User: The target is a DUF3037 domain-containing protein from Spirosoma.

Target sequence: MSSNYAGIQHILDDLDKNSFISQYDVLKYEHTTVKFQLRLQIKFIDQSVLFTNEYIGSTIRKYAFHWQQFDNQSIIRWDNAPHFPKLSSFPHHKHDYRQALEIVTDSVDISLVEVLTYIHNQLTNL

Starting minibinder sequence: MSEEERKRLEELVKKERKELEKVIGPIPPQNRKMVDEILAEFIRAGETEEALESAAFLLSAFLNIDPEELFEKLKKAWKLFKEQ

Predicted complex (target, then binder):
């Protein structure tokens, strides 16, 4: 658990190295013997924003990663709130808002790094 | 699912947003859409205490409020939970 963390400085160093990130704010960081919590707001070079909330307790990981355009229109939210039990990936899922109606589909137990990689790929394929 | 169900959901979301604003103050216009999406999910999940905890966690990413603090505030104030 702690070794996979590398501490907050390693997370910040990784963010600083990403050329597609224009700025970020650490809204909450807490790491005790029983829990980890990290909340970030990350702005990208196209002015879109990712809001993150990640909690790791002794038996559960909870996360929400919400990506939106600069005009506040939602793009994608990845989260594992247990609201979609019919998905094969339950409780993990993503909300795709890019269509006329919201589409909820399977996802993985996704990490911040994986979300950032996805966004980076989206920004370079534009 | 149906157009009528969608309109009813929108009305319920507006009602729940007003209740949320009593707890945390006015929601900035830039966050309103995200908040409404999360409240719609809360309503469709059945408005249980577990759904409220999930909603608080999701909302805290946008509203810069500690998720545990938000959940406890919402739990105390929300009529539906006090009646359950």
């Amino acid at each position: 658990m702690s070794s996979n963390y590398a501490g907050i400085q390693h997370i910040l160093d990784d963010l600083d190295k990403n050329s597609f990130i224009s700025q970020y704010d650490v809204l909450k960081y807490e790491h005790t013997t029983v829990k980890f919590q990290l909340r970030l707001q990350i702005k990208f070079i196209d002015q879109s924003v990712l809001f993150t909330n990640e909690y790791i307790g002794s038996t559960i990981r909870k996360y929400a990663f919400h990506w939106q355009q600069f005009d506040n229109q939602s793009i994608i939210r990845w989260d594992n709130a247990p609201h979609f039990p019919k998905l094969s990936s339950f409780p993990h899922h993503k909300h795709d808002y890019r269509q006329a109606l919201e589409i909820v589909t399977d996802s993985v137990d996704i990490s911040l790094v994986e979300v950032l990689t996805y966004i980076h790929n989206q920004l370079t394929n534009l | 699912m149906s157009e009528e169900e969608r309109k009813r959901l929108e009305e319920l979301v507006k009602k729940e947003r007003k209740e949320l604003e009593k707890v945390i103050g006015p929601i900035p216009p830039q966050n309103r859409k995200m908040v409404d999406e999360i409240l719609a999910e809360f309503i469709r999940a059945g408005e249980t205490e577990e759904a409220l905890e999930s909603a608080a966690f999701l909302l805290s990413a946008f509203l810069n409020i500690d998720p545990e603090e938000l959940f406890e505030k919402l739990k105390k104030a929300w009529k539906l939970f006090k009646e359950q």

Advisor: All structures and effects here are computed predictions, unconfirmed by experiment.

User: What happens when the binder changes from F to E at position 57 and E to W at position 68?

Advisor: The calculation strongly disfavors this mutant, so the starting sequence remains the working design. Binder F57, in helix 3, originally lies against target N53, Y55, K62, Y63 and A64, while binder E68 only grazes target K35. The mutant cannot be placed reliably. Trading a broad aromatic contact for a carboxylate may be the greater cost, though the swaps are not separated.

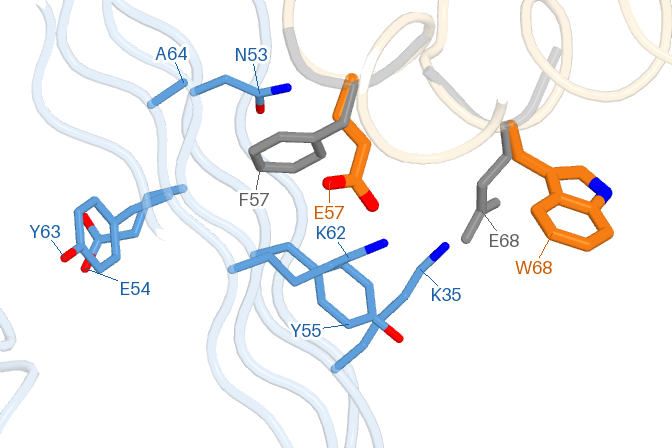
F to E at position 57 and E to W at position 68 are overlaid on the earlier pose, with old side chains gray, new ones orange and target residues, including K35, Y55 and K62, blue. Each close-up shows one of several predicted models, with close polar atoms joined by dashes; only those that persist from model to model count as bonds in the text.

User: What about E to D at position 37 and E to S at position 53?

Advisor: The predicted effect is negative, and neither swap is kept. In helix 2, binder D37 retains the hydrogen bond to target S74 but no longer reaches Y97. In helix 3, serine gives up the salt bridge to target K62. Either shortened side chain could be responsible.

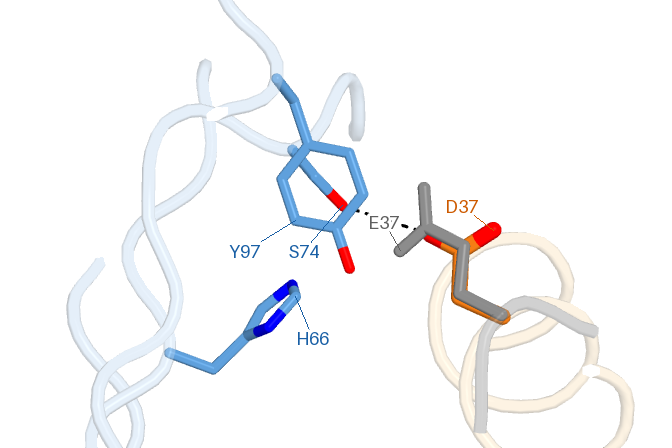
E to D at position 37 is shown with target H66, S74 and Y97.

User: How do E to H at position 41 and F to L at position 62 fare?

Advisor: By the model, this mutant is far less likely to bind, and it is dropped. Binder E41 normally forms a salt bridge with target R77 and a hydrogen bond with H83, while binder F62 rests against target F51 and H66. No dependable arrangement emerges afterward, suggesting that the charge, the aromatic ring or both matter.

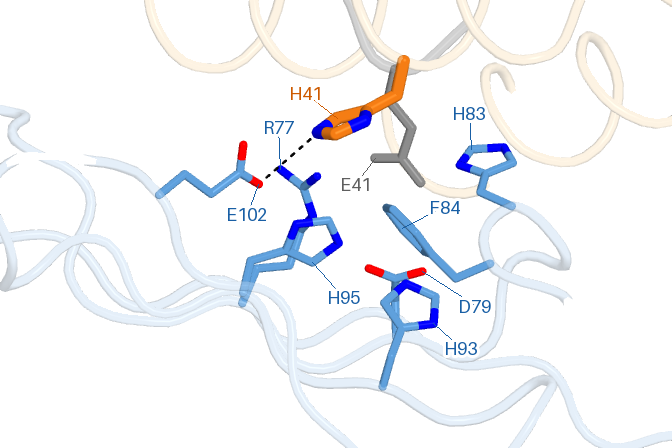
E to H at position 41 appears among target residues including R77, D79, H83 and F84.

User: And S to L at position 54 with D to N at position 66?

Advisor: This pair is predicted to be very harmful, leaving the working design unchanged. Binder S54 sits just beside target A81, P82 and H83, and binder loop residue D66 pairs with target K28. The mutant's placement is uncertain. Leucine might crowd the target loop, while asparagine cannot supply the salt bridge.

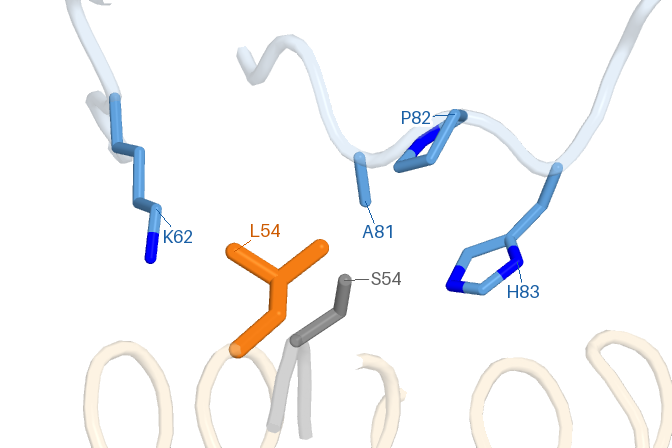
S to L at position 54 is drawn beside target K62, A81, P82 and H83.

User: What comes of S to G at position 54 and A to M at position 61?

Advisor: The calculation strongly favors this mutant, which becomes the working design. Binder A61, in helix 3, scarcely reaches the target's strands, whereas methionine settles against target F51, N53, A64 and H66. Binder G54 stays lightly in touch with the target loop, and the backbone of binder A51 gains a hydrogen bond to target H83, although binder E37 loses its contacts. Methionine plausibly fills empty space while glycine allows a closer approach, but their contributions are not isolated.

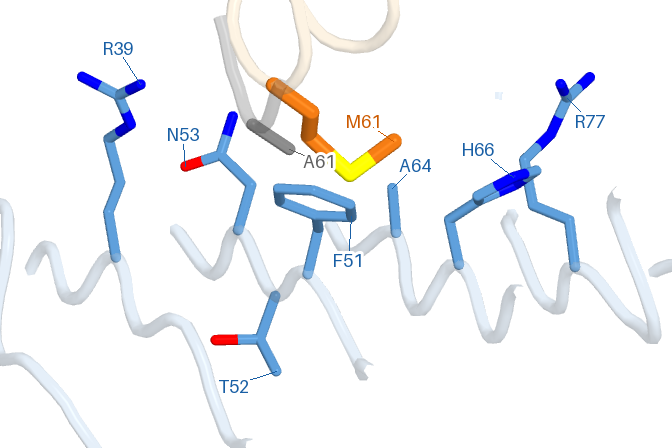
A to M at position 61 is shown with target residues including F51, N53, A64 and H66.

User: What about S to T at position 60 and E to G at position 68?

Advisor: These swaps are predicted to be harmless, with no gain to carry forward. Threonine keeps a hydroxyl and preserves serine's hydrogen bonds, to target N53 and, through the backbone, R39. Glycine removes the salt bridge that binder E68 now makes with target K35, so that pairing looks dispensable.

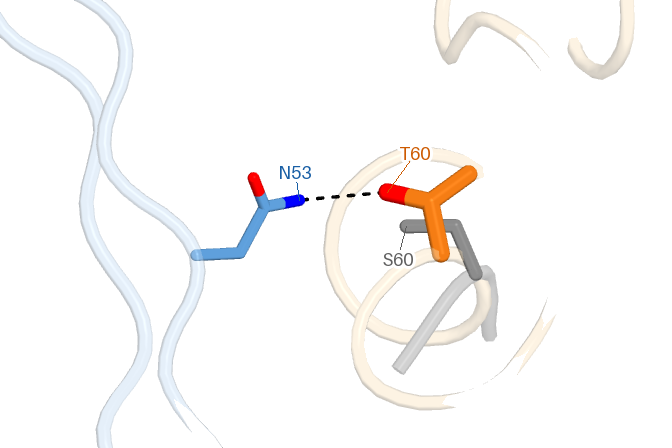
S to T at position 60 appears beside target N53.

User: How about A to V at position 51 and A to Q at position 55?

Advisor: The predicted effect is neutral, and the working design stands. Binder V51 keeps the backbone hydrogen bond to target H83 and adds side-chain contact there. Binder Q55 only brushes that histidine, as alanine does. The extra bulk fits without evident benefit.

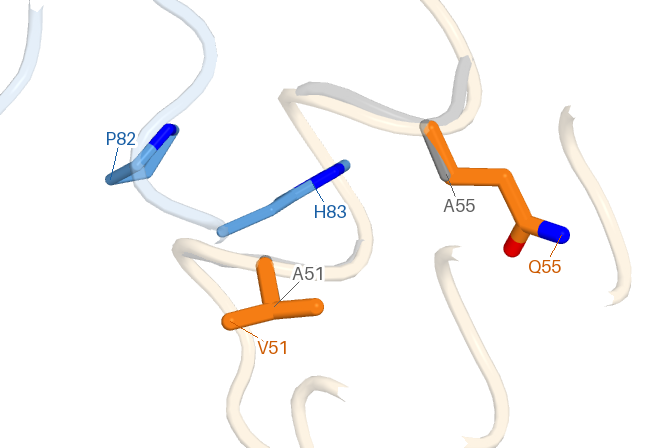
A to V at position 51 and A to Q at position 55 are drawn with target P82 and H83.

User: What do A to L at position 55 and F to R at position 57 do?

Advisor: The model finds binding about equally likely, so neither is adopted. Binder L55 stays marginal to target H83. Binder R57 loses the ring's contacts with target E54 and Y55, but still lies along K62, Y63 and A64, adding hydrogen bonds to N80 and the Y63 backbone. Its long chain and polar tip may compensate in a way that glutamate cannot.

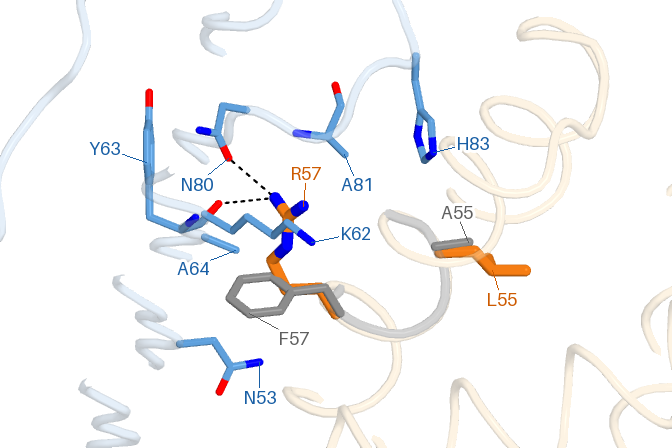
F to R at position 57 and A to L at position 55 appear with target residues including K62, Y63, N80 and H83.

User: And M to N at position 34 with A to H at position 51?

Advisor: Together they are predicted to be helpful, and both enter the working design. In helix 2, binder M34 leans on target H66 and Y97, whereas asparagine hydrogen bonds to H66, Q68 and S74. An amide, able to donate and accept hydrogen bonds, seems suited to this polar patch. Binder H51 adds contact with target P82 and H83, including a hydrogen bond to the P82 backbone.

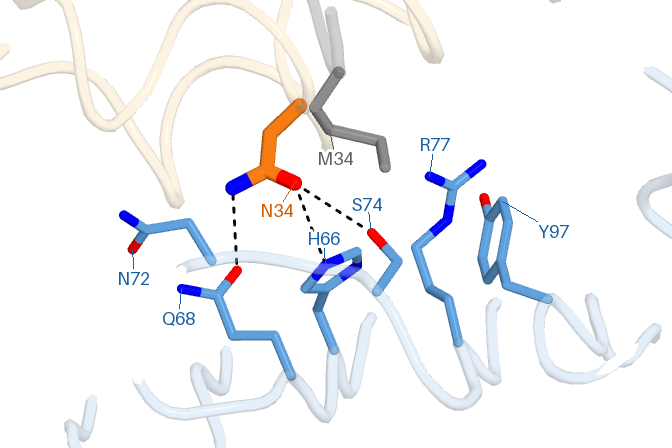
M to N at position 34 is shown among target residues including H66, Q68, S74 and Y97.

User: What follows from E to R at position 37 and H to A at position 51?

Advisor: The calculation has no real preference, so the working design is retained. Binder R37 contacts target S74 and Y97 as glutamate does, despite the opposite charge. Binder A51 loses the histidine's side-chain contacts but keeps the backbone bond to target H83. This hints that binder N34 matters more in the preceding gain, unless arginine masks a loss.

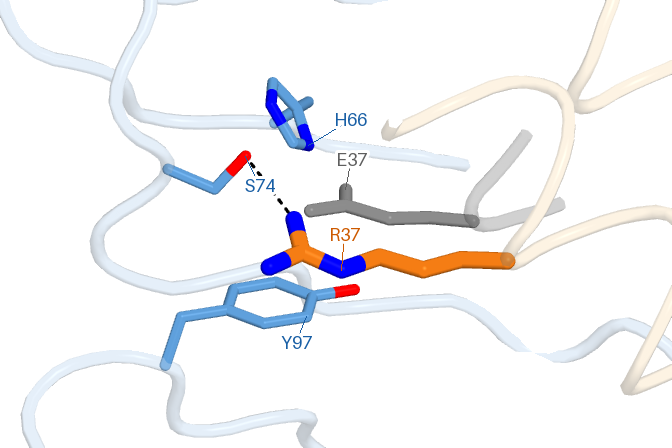
E to R at position 37 is drawn with target H66, S74 and Y97.

User: What about A to S at position 45, L to Q at position 58, M to W at position 61 and F to N at position 62?

Advisor: The predicted effect is strongly negative, and the set is discarded. Binder S45 gains a hydrogen bond to target H83, while binder E41 and H51 lose theirs. Binder Q58 trades packing against target R77, D79 and A81 for a hydrogen bond to D79. Binder W61 loses target N53 and A64, and binder N62 lets go of target F51 and H66. Eroding helix 3's hydrophobic face probably outweighs the new polar bonds.

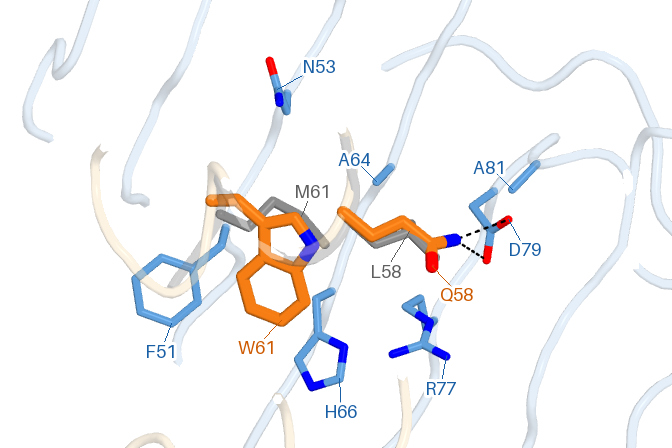
M to W at position 61 and L to Q at position 58 appear with target residues including F51, H66, R77 and D79.

User: How do P to Q at position 67 and E to D at position 68 compare?

Advisor: They are predicted to be harmless but are not retained. In helix 4, binder Q67 hydrogen bonds to target Q37 and N53, which proline only skims. The shorter binder D68 loses the salt bridge to target K35. These changes may cancel, or both may matter little.

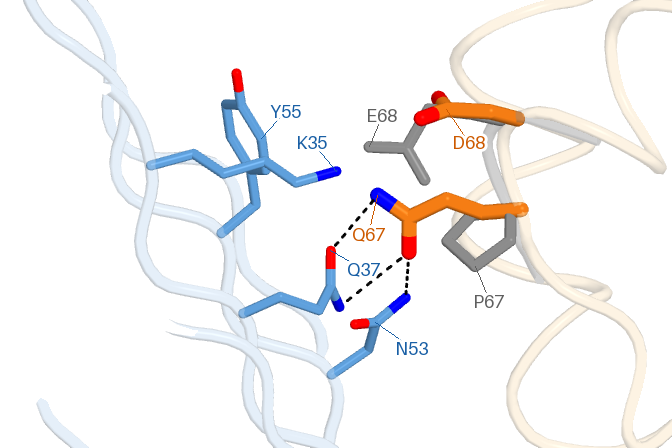
P to Q at position 67 and E to D at position 68 are shown with target K35, Q37, N53 and Y55.

User: What happens with V to G at position 13, E to M at position 16, I to M at position 65 and P to Q at position 67?

Advisor: This mutant is more likely to bind, by the model, and becomes the working design. Binder positions 13 and 16, in helix 1, have no lasting target contact before or after, and position 65 still just grazes target R39. Binder Q67 gains a hydrogen bond to target Q37. Elsewhere, binder D66 adds a salt bridge to target R39 and binder R6 meets target L101, while binder H51 loses target P82. The contacts do not reveal which swap is responsible.

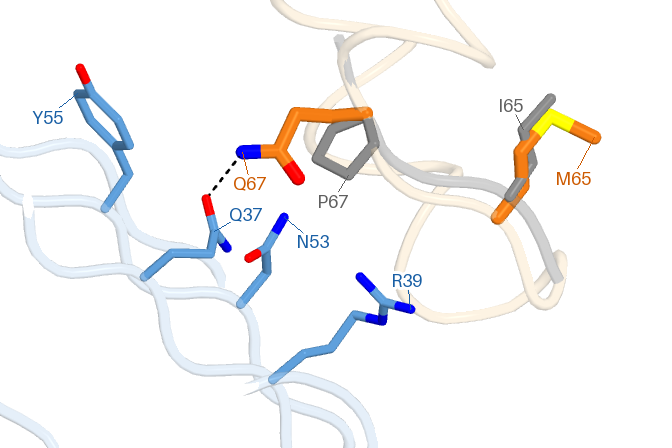
P to Q at position 67 and I to M at position 65 are drawn with target Q37, R39, N53 and Y55.

User: And Q to E at position 30, E to R at position 41, H to D at position 51 and F to W at position 62?

Advisor: The calculation disfavors this combination, so it is set aside. Binder positions 30, 51 and 62 keep much the same contacts. Binder R41 finds a salt bridge with target E102 but forfeits glutamate's bonds to target R77 and H83. Placing a positive charge near that arginine is a plausible cause, although the other swaps may contribute.

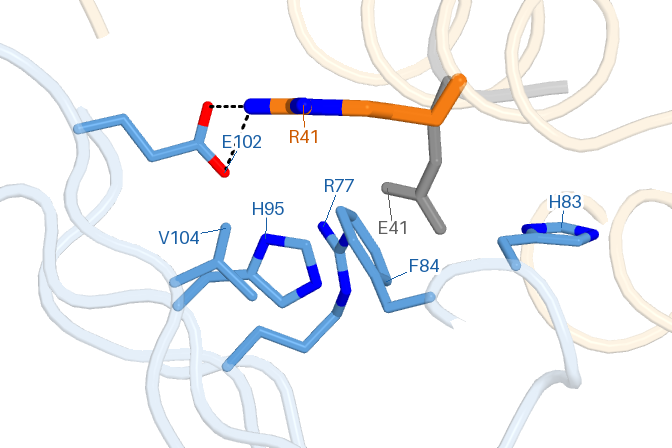
E to R at position 41 appears among target residues including R77, H83, F84 and E102.

User: What about E to K at position 41, E to L at position 53, A to Q at position 55 and M to K at position 61?

Advisor: These are predicted to be very harmful together, and none is kept. The model finds no trustworthy placement. The swaps remove the acidic partners of target R77 and K62 and put a charge where binder M61 nestles against target F51 and A64. Binder Q55, near target H83 and tolerated earlier, is a less likely culprit.

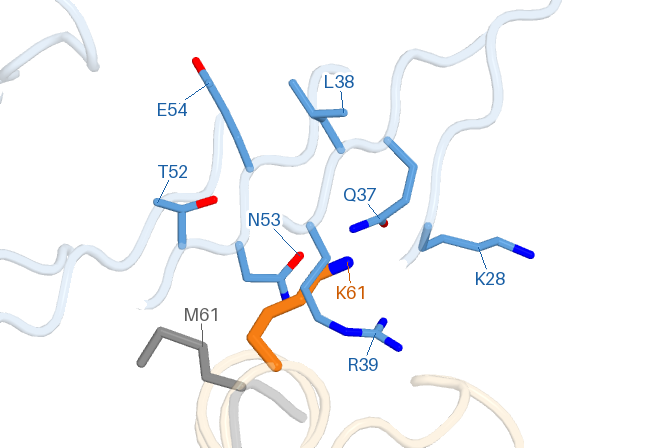
M to K at position 61 is overlaid on the earlier pose, with target residues including R39, T52 and N53.

User: How do N to H at position 34 and M to L at position 61 fare?

Advisor: Predicted binding is about the same, and the working design stays. Binder H34 keeps the hydrogen bond to target Q68 and exchanges the one to S74 for the N72 backbone. Binder L61 still covers target F51, T52 and A64, gaining N53 while losing H66. Each replacement seems to preserve the chemistry its site needs.

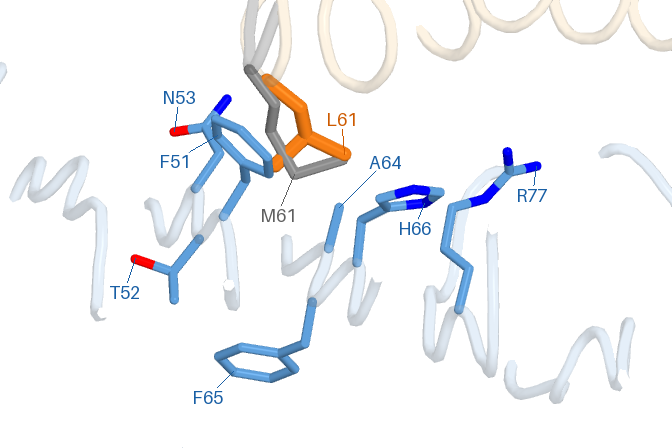
M to L at position 61 is shown with target residues including F51, T52, N53 and A64.

User: What do E to M at position 47, A to S at position 55, Q to P at position 67 and K to L at position 82 do?

Advisor: The calculation neither favors nor disfavors them, and they are not carried forward. Binder positions 47 and 82 make no persistent target contact either way, and position 55 stays at the fringe of target H83. Binder P67 loses the hydrogen bond to target Q37, and binder E53 loses its salt bridge to target K62, suggesting that neither bond is essential here.

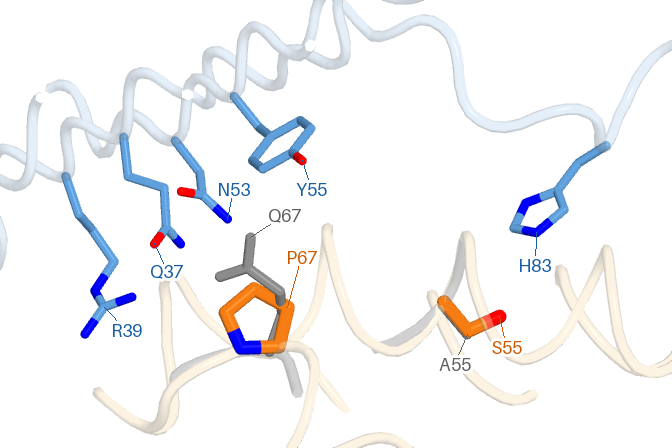
Q to P at position 67 and A to S at position 55 appear with target Q37, R39, N53, Y55 and H83.

User: Which design comes out best, and what does this target want from a binder?

Advisor: The best is the working design carrying G13, M16, N34, H51, G54, M61, M65 and Q67, which the calculation strongly favors over the start, with a confidently predicted interface.

Final sequence: MSEEERKRLEELGKKMRKELEKVIGPIPPQNRKNVDEILAEFIRAGETEEHLEGAAFLLSMFLNMDQEELFEKLKKAWKLFKEQ

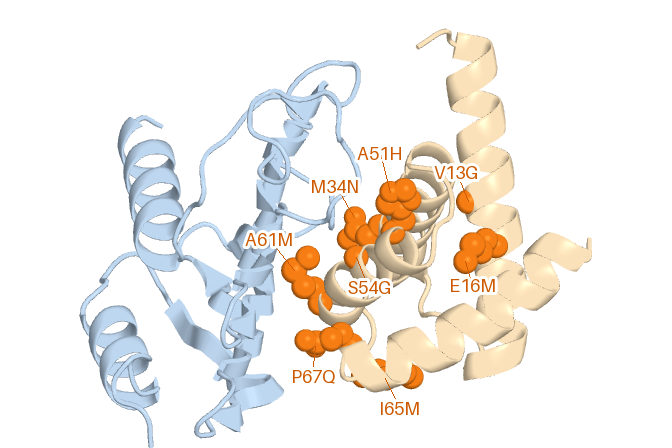
The whole final complex shows the target in pale blue and the binder in pale orange, with side chains that differ from the start as orange spheres.

The predictions favor a largely hydrophobic face on binder helix 3, laid across the target's strands. That means methionine or leucine at position 61 against target F51 and A64, an aromatic ring at 62 beside target F51 and H66, and leucine at 58. Position 57 suits phenylalanine or arginine, either of which can lie along target K62, Y63 and A64, while position 54 appears best kept small.

Around that face, they favor glutamate at binder position 41 for target R77 and H83, a hydrogen-bonding side chain such as asparagine or histidine at 34 for target Q68, a small hydroxyl at 60 for target N53, and aspartate at 66 for target K28 and R39. Binder positions 51, 55 and 67 are more permissive.

The predictions argue against a positive charge at binder position 41 or 61, an acid at 57, bulk at 54, and polar replacements at 58 and 62. Each warning is an inference from mutants carrying more than one swap.